# A helical minibinder on the sheet of a SnoaL-like protein

A glutamate stood out at this site, a negative charge beside a run of isoleucine, valine and leucine side chains on a β-sheet. The target was a bacterial SnoaL-like domain-containing protein, and the binder was a 67-residue miniprotein.

Target: MPPEDIVAGQLAAYNRRDLEQFLSYYADPVRLCSFPSGEELADLSGPAFRPRYQALFESSPNLRATVSSRITLGDIVIDEELVTGFMGDRTIQAVAIYQVGPDKIERVWFVDRGLAARDQRREEQQ

Starting binder: SEEQREKMEEYQEAMKKVFEMLKRLFGGEDFFSALLGDGDEDSEDNEEFFIENMEKFEKLLLKPINR

Structure prediction before any mutation:
Amino acid sequence: MPPEDIVAGQLAAYNRRDLEQFLSYYADPVRLCSFPSGEELADLSGPAFRPRYQALFESSPNLRATVSSRITLGDIVIDEELVTGFMGDRTIQAVAIYQVGPDKIERVWFVDRGLAARDQRREEQQ
Amino acid sequence: SEEQREKMEEYQEAMKKVFEMLKRLFGGEDFFSALLGDGDEDSEDNEEFFIENMEKFEKLLLKPINR
Repeated sequence: MPPEDIVAGQLAAYNRRDLEQFLSYYADPVRLCSFPSGEELADLSGPAFRPRYQALFESSPNLRATVSSRITLGDIVIDEELVTGFMGDRTIQAVAIYQVGPDKIERVWFVDRGLAARDQRREEQQ
Repeated sequence: SEEQREKMEEYQEAMKKVFEMLKRLFGGEDFFSALLGDGDEDSEDNEEFFIENMEKFEKLLLKPINR
């Protein structure tokens, strides 16, 4: 299955909040990481993957991700996403990078939104 | 080779799209106005962060197919 079709499949499952179908597109274990650092997000990776997405789907009855731009090159798919209804009624802008094996997503990176968010957190803690 | 040339063209187009995606993620024209305008010391950190992103995407997309 082409990498783009695997990524589209998991997105469709995400938008239906169909946990089992969503998980079926991912390797076990899958690694979710920050980009550009490459740091693994332990709260989303491996054994944490299922319970975190289960909680997201349960808390987000109007969850919807829309892809405005997609890049496909080799086994890499990069999606520019807008997510609405996130954990209630939040809106999130994201860039997700998928590394896709023969039939499953093996690794995901989320682009870190930058120093401004980190600086705001630091200022609040001081 | 022609295959290498085609792959390089695909890579270059992908990197152009990455650049535009990052611009939108980081606030579009307002991001670059803040970066280049009255941004002082913070604008240097933002520029380095943007460059790091572009460099890491280059490595990711150039490494693709060889197993």

Helix 1 of the binder laid Met21 and Leu25 on the strands and paired Arg24 with that glutamate, target Glu80. Helix 3 ran from target Pro36 to Leu73. Every structure and outcome here was a computational prediction, not a laboratory measurement. Each mutant was made from, and compared with, the best design up to that point, called the current lead.

## Helix 3 and the margins of the site

The mutant N53S shortened a binder asparagine that rested against target Pro36. The predicted effect was neutral, and the starting design stayed the lead. Serine only grazed target Phe35 and Pro36, while binder Phe49 gained contact with target Arg113, perhaps compensating.

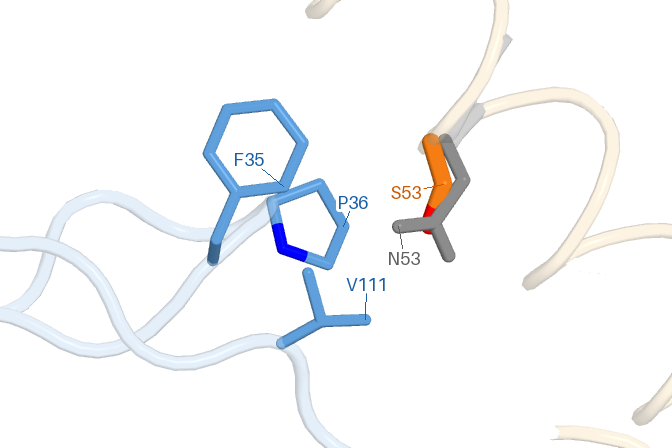
N53S beside target Phe35, Pro36 and Val111, with the old side chain gray, the new one orange and target residues blue. The close-ups each come from a single predicted structure, whose polar contacts are dashed; the text goes by what most predictions agree on, which may be fewer bonds.

L61F enlarged a leucine seated among target Leu73, Ile76 and Ile78. Its predicted effect was negative. The ring kept those partners, but binder Met21 lost target Ser69 and Arg70, and binder Arg24 lost its packing against target Glu80. The extra bulk may have shifted helix 1.

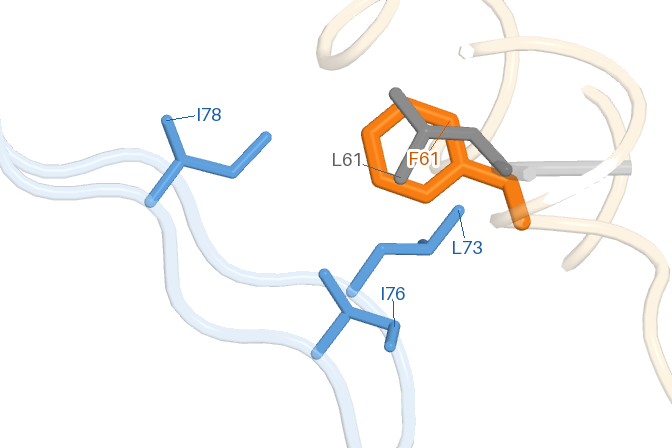
L61F with target Leu73, Ile76 and Ile78.

E10A+N46R replaced a glutamate lying against target Leu73 and an asparagine with no lasting target contact. The predicted effect was positive, and this mutant became the current lead. Ala10 scarcely reached target Leu73, and Arg46 found no steady partner, so the contacts explained little. Removing a charge beside a leucine, or making an acidic binder less negative, might have helped, but neither replacement was tested alone.

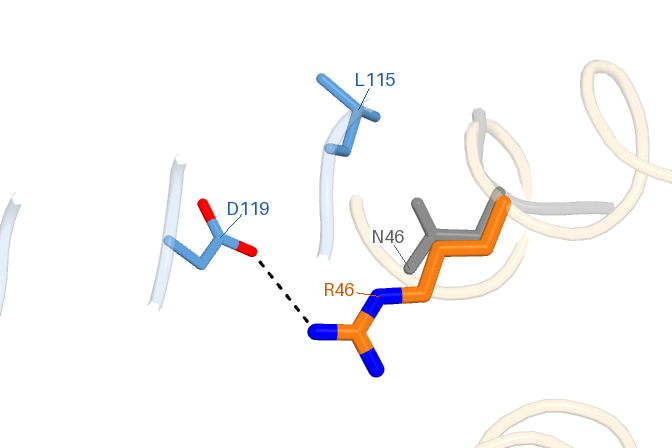
N46R with target Leu115 and Asp119.

N53S was then made in the new lead, where the asparagine still met target Pro36. This time the predicted effect was negative. Serine again only brushed target Phe35 and Pro36, and binder Pro64 and Ile65 came away from target Leu73. The cost of a smaller side chain apparently depended on the surrounding sequence.

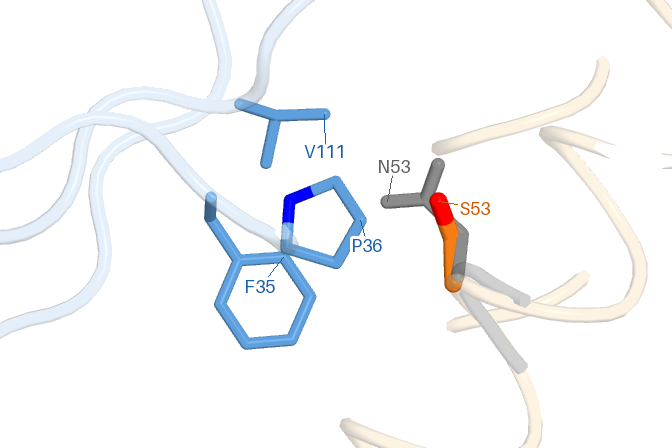
N53S with target Phe35, Pro36 and Val111.

## The face of the sheet

F26Y added a hydroxyl to a ring that leaned on target Arg113, and the predicted effect was negative. Tyrosine kept that contact and hydrogen-bonded to the backbone of target Asp112. However, binder Met21, Leu25 and Pro64 lost target Arg70, Ala94 and Leu73, respectively, which probably outweighed the new bond.

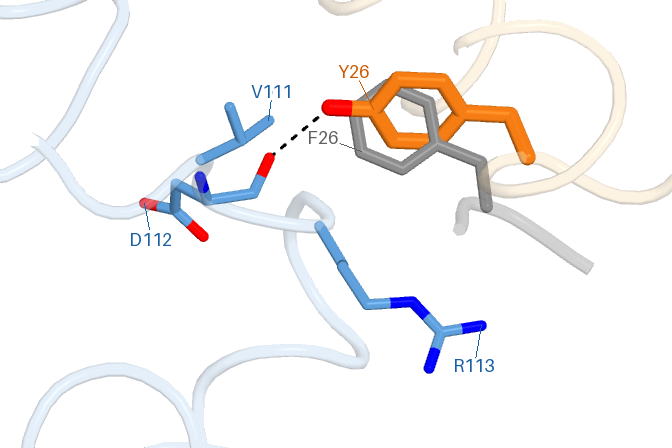
F26Y with target Val111, Asp112 and Arg113.

In L25Y, tyrosine replaced a leucine nestled among target Gln93, Ala94, Val95, Val111 and Arg113. The predicted effect was strongly negative. The binder could no longer be placed reliably, so there were no contacts to show why this lead took the ring so poorly.

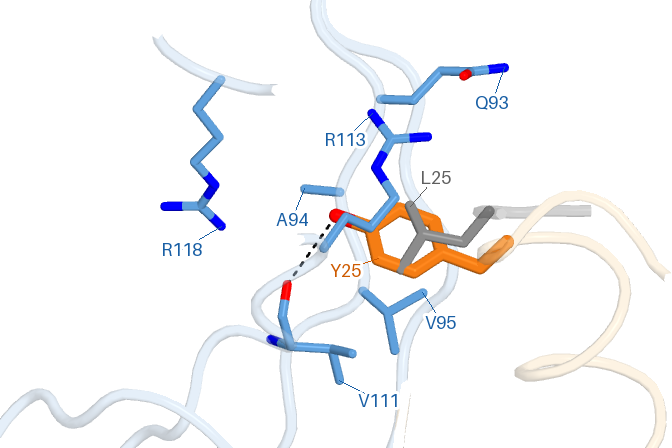
L25Y with target Gln93, Ala94, Val95, Val111, Arg113 and Arg118.

L61D put aspartate where leucine had touched target Leu73, Ile76 and Ile78. A large negative effect was predicted, with no dependable binding geometry. A carboxylate there would probably give up water without finding a polar partner.

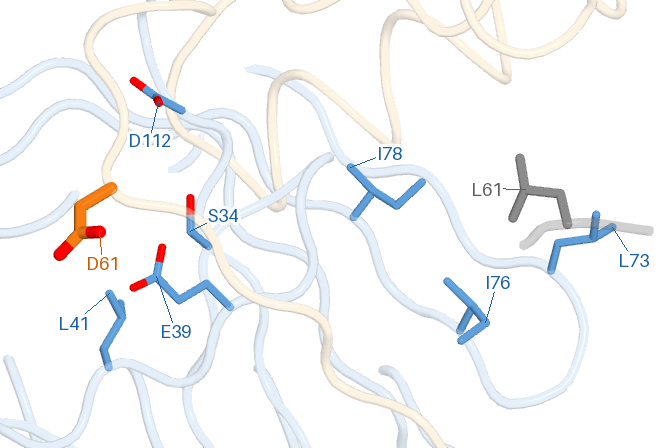
L61D overlaid on the earlier design's pose, with target Ser34, Glu39, Leu41, Leu73, Ile76, Ile78 and Asp112.

M21Y+R24K altered neighbors on helix 1. The methionine had spanned target Ser69, Arg70, Ile71, Ile78, Glu80 and Val95, while the arginine formed a salt bridge with target Glu80 and a hydrogen bond to the Gln93 backbone. The predicted effect was strongly negative, and the binder's position became uncertain. Tyrosine lacks methionine's flexibility, and lysine lacks arginine's branched hydrogen-bonding group, so either could have been responsible.

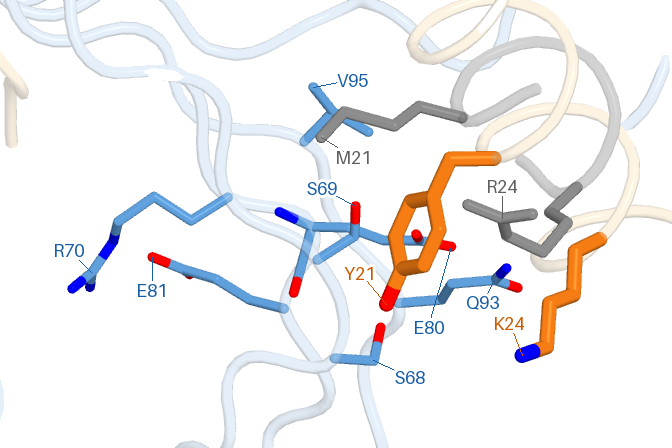
M21Y+R24K overlaid on the earlier design's pose, with target Ser68, Ser69, Arg70, Glu80, Glu81, Gln93 and Val95.

M21P changed only that methionine, with its broad reach across the strands. Here too the predicted effect was strongly negative, and no trustworthy complex emerged. Proline likely both removed the packing and disturbed the helix, since it cannot donate a backbone hydrogen bond.

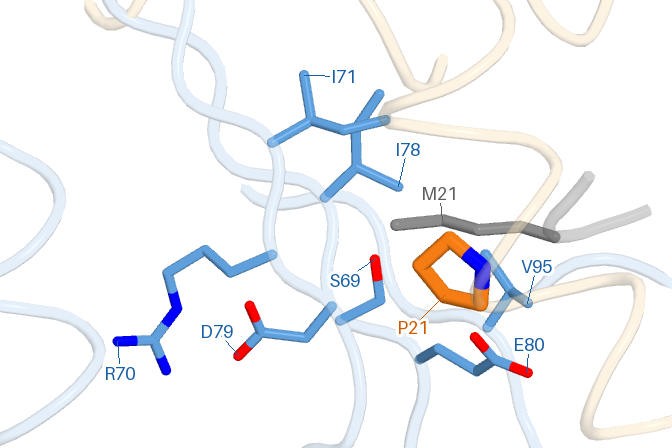
M21P overlaid on the earlier design's pose, with target Ser69, Arg70, Ile71, Ile78, Asp79, Glu80 and Val95.

L25D+N53I replaced the leucine over target Val95 and Val111 together with the asparagine beside target Pro36. The pair had a large negative predicted effect and left the docking unresolved. A charge against the valines was a plausible cause, although this mutant did not isolate it.

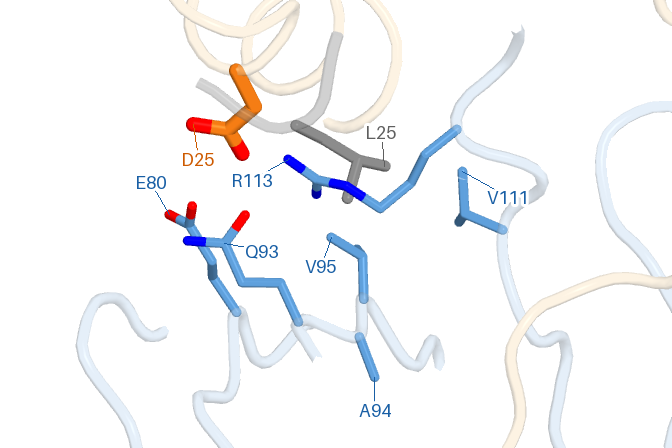
L25D with target Glu80, Gln93, Ala94, Val95, Val111 and Arg113.

K17W+L25D combined the same leucine replacement with tryptophan in place of a lysine that lay on target Ile71. The predicted effect was again strongly negative, without a reliable arrangement of the chains. Suspicion fell on the shared Asp25, though it was never tried alone.

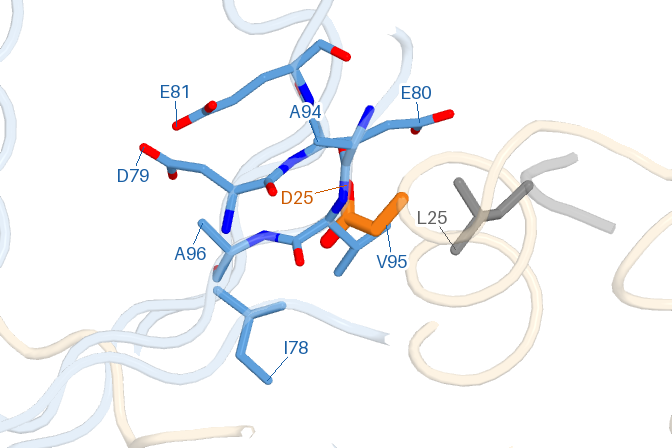
L25D overlaid on the earlier design's pose, with target Ile78, Asp79, Glu80, Glu81, Ala94, Val95 and Ala96.

## Where the strands meet the loops

F49V+N53L changed a phenylalanine touching target Pro36, Asp112 and Gly114, and the asparagine that shared Pro36. The predicted effect was neutral, so the lead stood. Val49 lost steady contact, whereas Leu53 reached target Phe35, Pro36 and Val111. The gain may have balanced the loss.

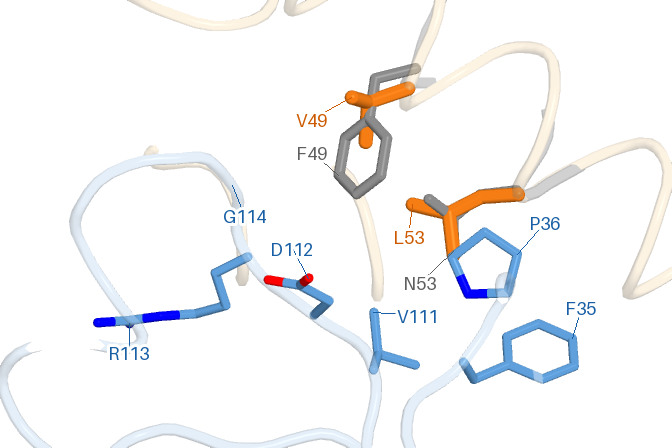
F49V+N53L with target Phe35, Pro36, Val111, Asp112, Arg113 and Gly114.

P64K placed lysine near the end of helix 3, where proline had met target Leu73. The predicted effect was strongly negative. Lysine lay against target Leu73, Asp75 and Ile76 and even formed a salt bridge with Asp75, but binder Leu61 lost target Ile76. An exposed ion pair was perhaps poor payment for disturbed hydrophobic packing.

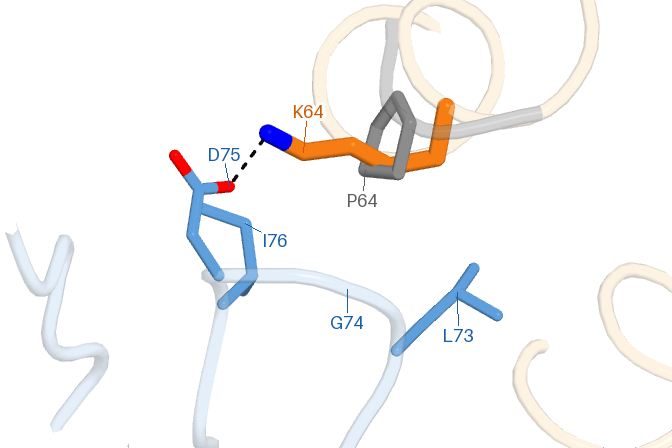
P64K with target Leu73, Gly74, Asp75 and Ile76.

L60V trimmed a leucine that contacted target Ile76 and Ile97 in the current lead. A large negative effect was predicted. Valine reached only Ile76, and binder Phe49 lost target Gly114. Valine's shorter reach and lower helix propensity were both plausible causes.

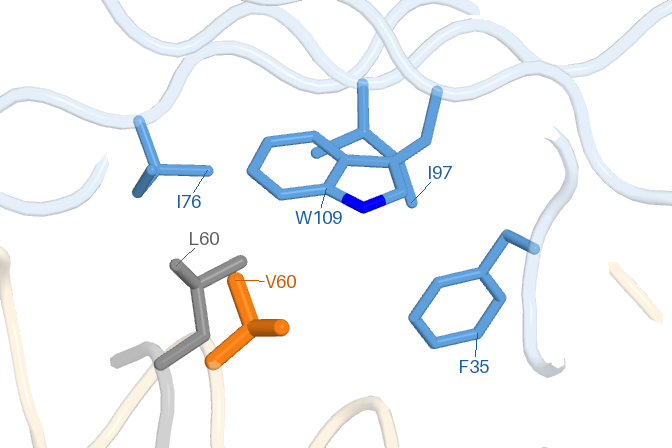
L60V with target Phe35, Ile76, Ile97 and Trp109.

R24E+K56H replaced the arginine paired with target Glu80 and a lysine that lay along target Phe35 and Pro36, hydrogen-bonding to the proline's backbone. The predicted effect was strongly negative, and the binder had no well-defined placement. Repulsion between binder Glu24 and target Glu80 seemed likely, but losing the lysine's contacts could also have mattered.

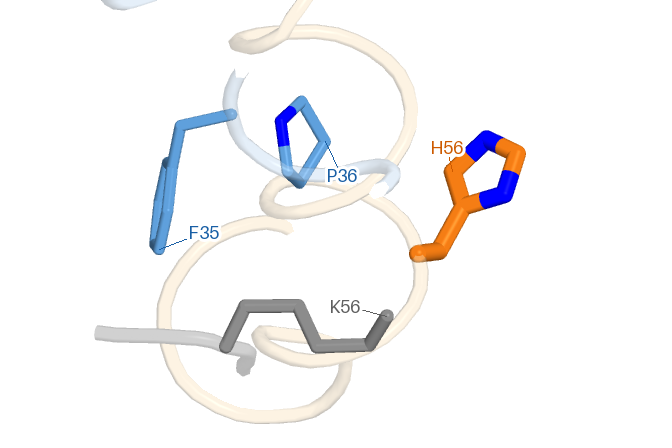
K56H overlaid on the earlier design's pose, with target Phe35 and Pro36.

F57L+L62K changed a ring set among target Phe35, Ile78, Ile97 and Val111, along with a leucine that had no regular target partner. For this pair the predicted effect was negative. Leu57 kept only target Phe35 and Ile97, Lys62 made no lasting contact, and binder Pro64 and Ile65 left target Leu73. New contacts along helix 1 apparently did not make up for these losses, though the replacements were not separated.

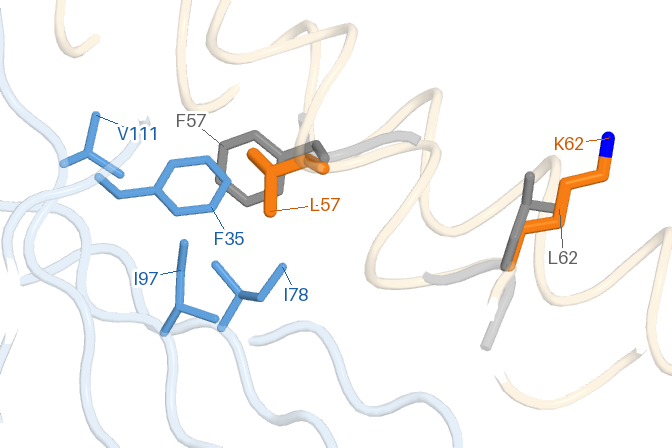
F57L+L62K with target Phe35, Ile78, Ile97 and Val111.

P64A exchanged the proline on target Leu73 for alanine. The predicted effect was positive, and the replacement joined E10A+N46R in the current lead. Alanine settled against target Ile76, while binder Leu60 gained target Trp109 and binder Arg46 gained target Leu115. A small, helix-friendly residue probably let helix 3 seat better, without the bulk and charge of lysine.

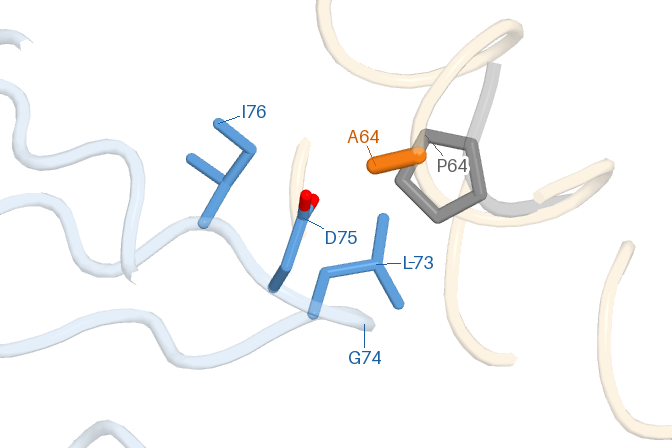
P64A with target Leu73, Gly74, Asp75 and Ile76.

L25Y was repeated in this lead, where the leucine still touched target Gln93, Ala94, Val95, Val111 and Arg113. Now the predicted effect was neutral, and leucine was retained. Tyrosine kept those partners and hydrogen-bonded to the Val111 backbone, while binder Met21 lost target Ser69, Arg70 and Ile71. The ring could therefore fit in the model, and its earlier penalty may have reflected sequence context or uncertainty in the prediction.

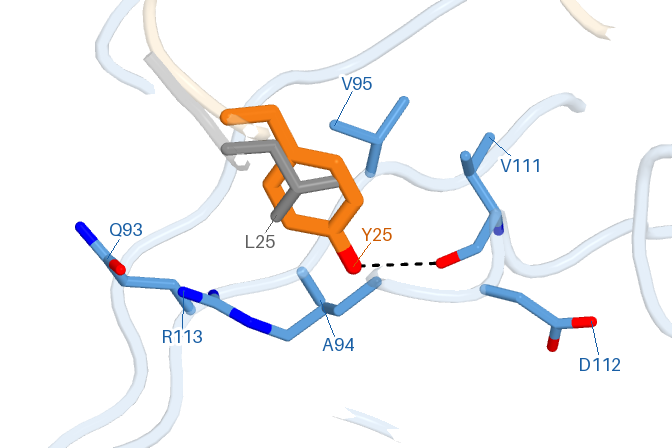
L25Y with target Gln93, Ala94, Val95, Val111, Asp112 and Arg113.

## The interface as a whole

The best design carried E10A+N46R+P64A. Relative to the start, the combined predicted effect was strongly positive, and the interface was modelled with confidence.

Final binder: SEEQREKMEAYQEAMKKVFEMLKRLFGGEDFFSALLGDGDEDSEDREEFFIENMEKFEKLLLKAINR

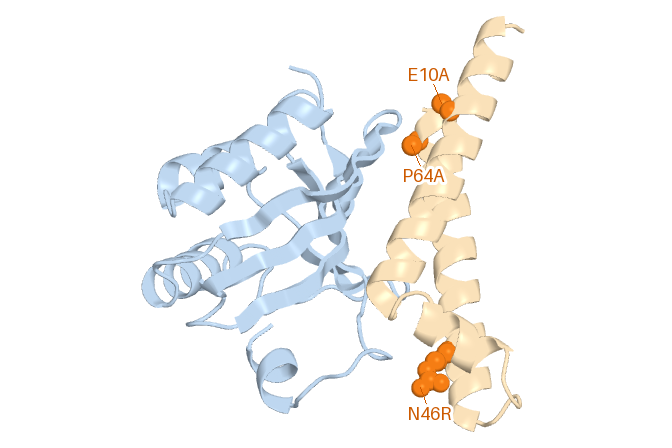
The final complex, with the target pale blue, the binder pale orange and side chains that differ from the start as orange spheres.

The predictions favored a well-fitted hydrophobic face across the target's strands. On binder helix 1, that meant flexible Met21 and nonpolar Leu25, with Arg24 answering target Glu80. On helix 3, it meant aromatic Phe57, leucines at 60 and 61, and a small alanine at 64, with Lys56 reaching the backbone of target Pro36. Binder Ala10 and Arg46 were favored as a pair, and positions 49 and 53 tolerated a joint exchange of bulk.

The predictions disfavored mutants with acidic residues at binder positions 24, 25 or 61, proline at 21, lysine at 64, smaller side chains at 57 or 60, tyrosine at 26 or phenylalanine at 61, though some of these were seen only in pairs. Tyrosine at 25 and serine at 53 were neutral at best. A new hydrogen bond or salt bridge brought no predicted gain when existing packing was lost along with it.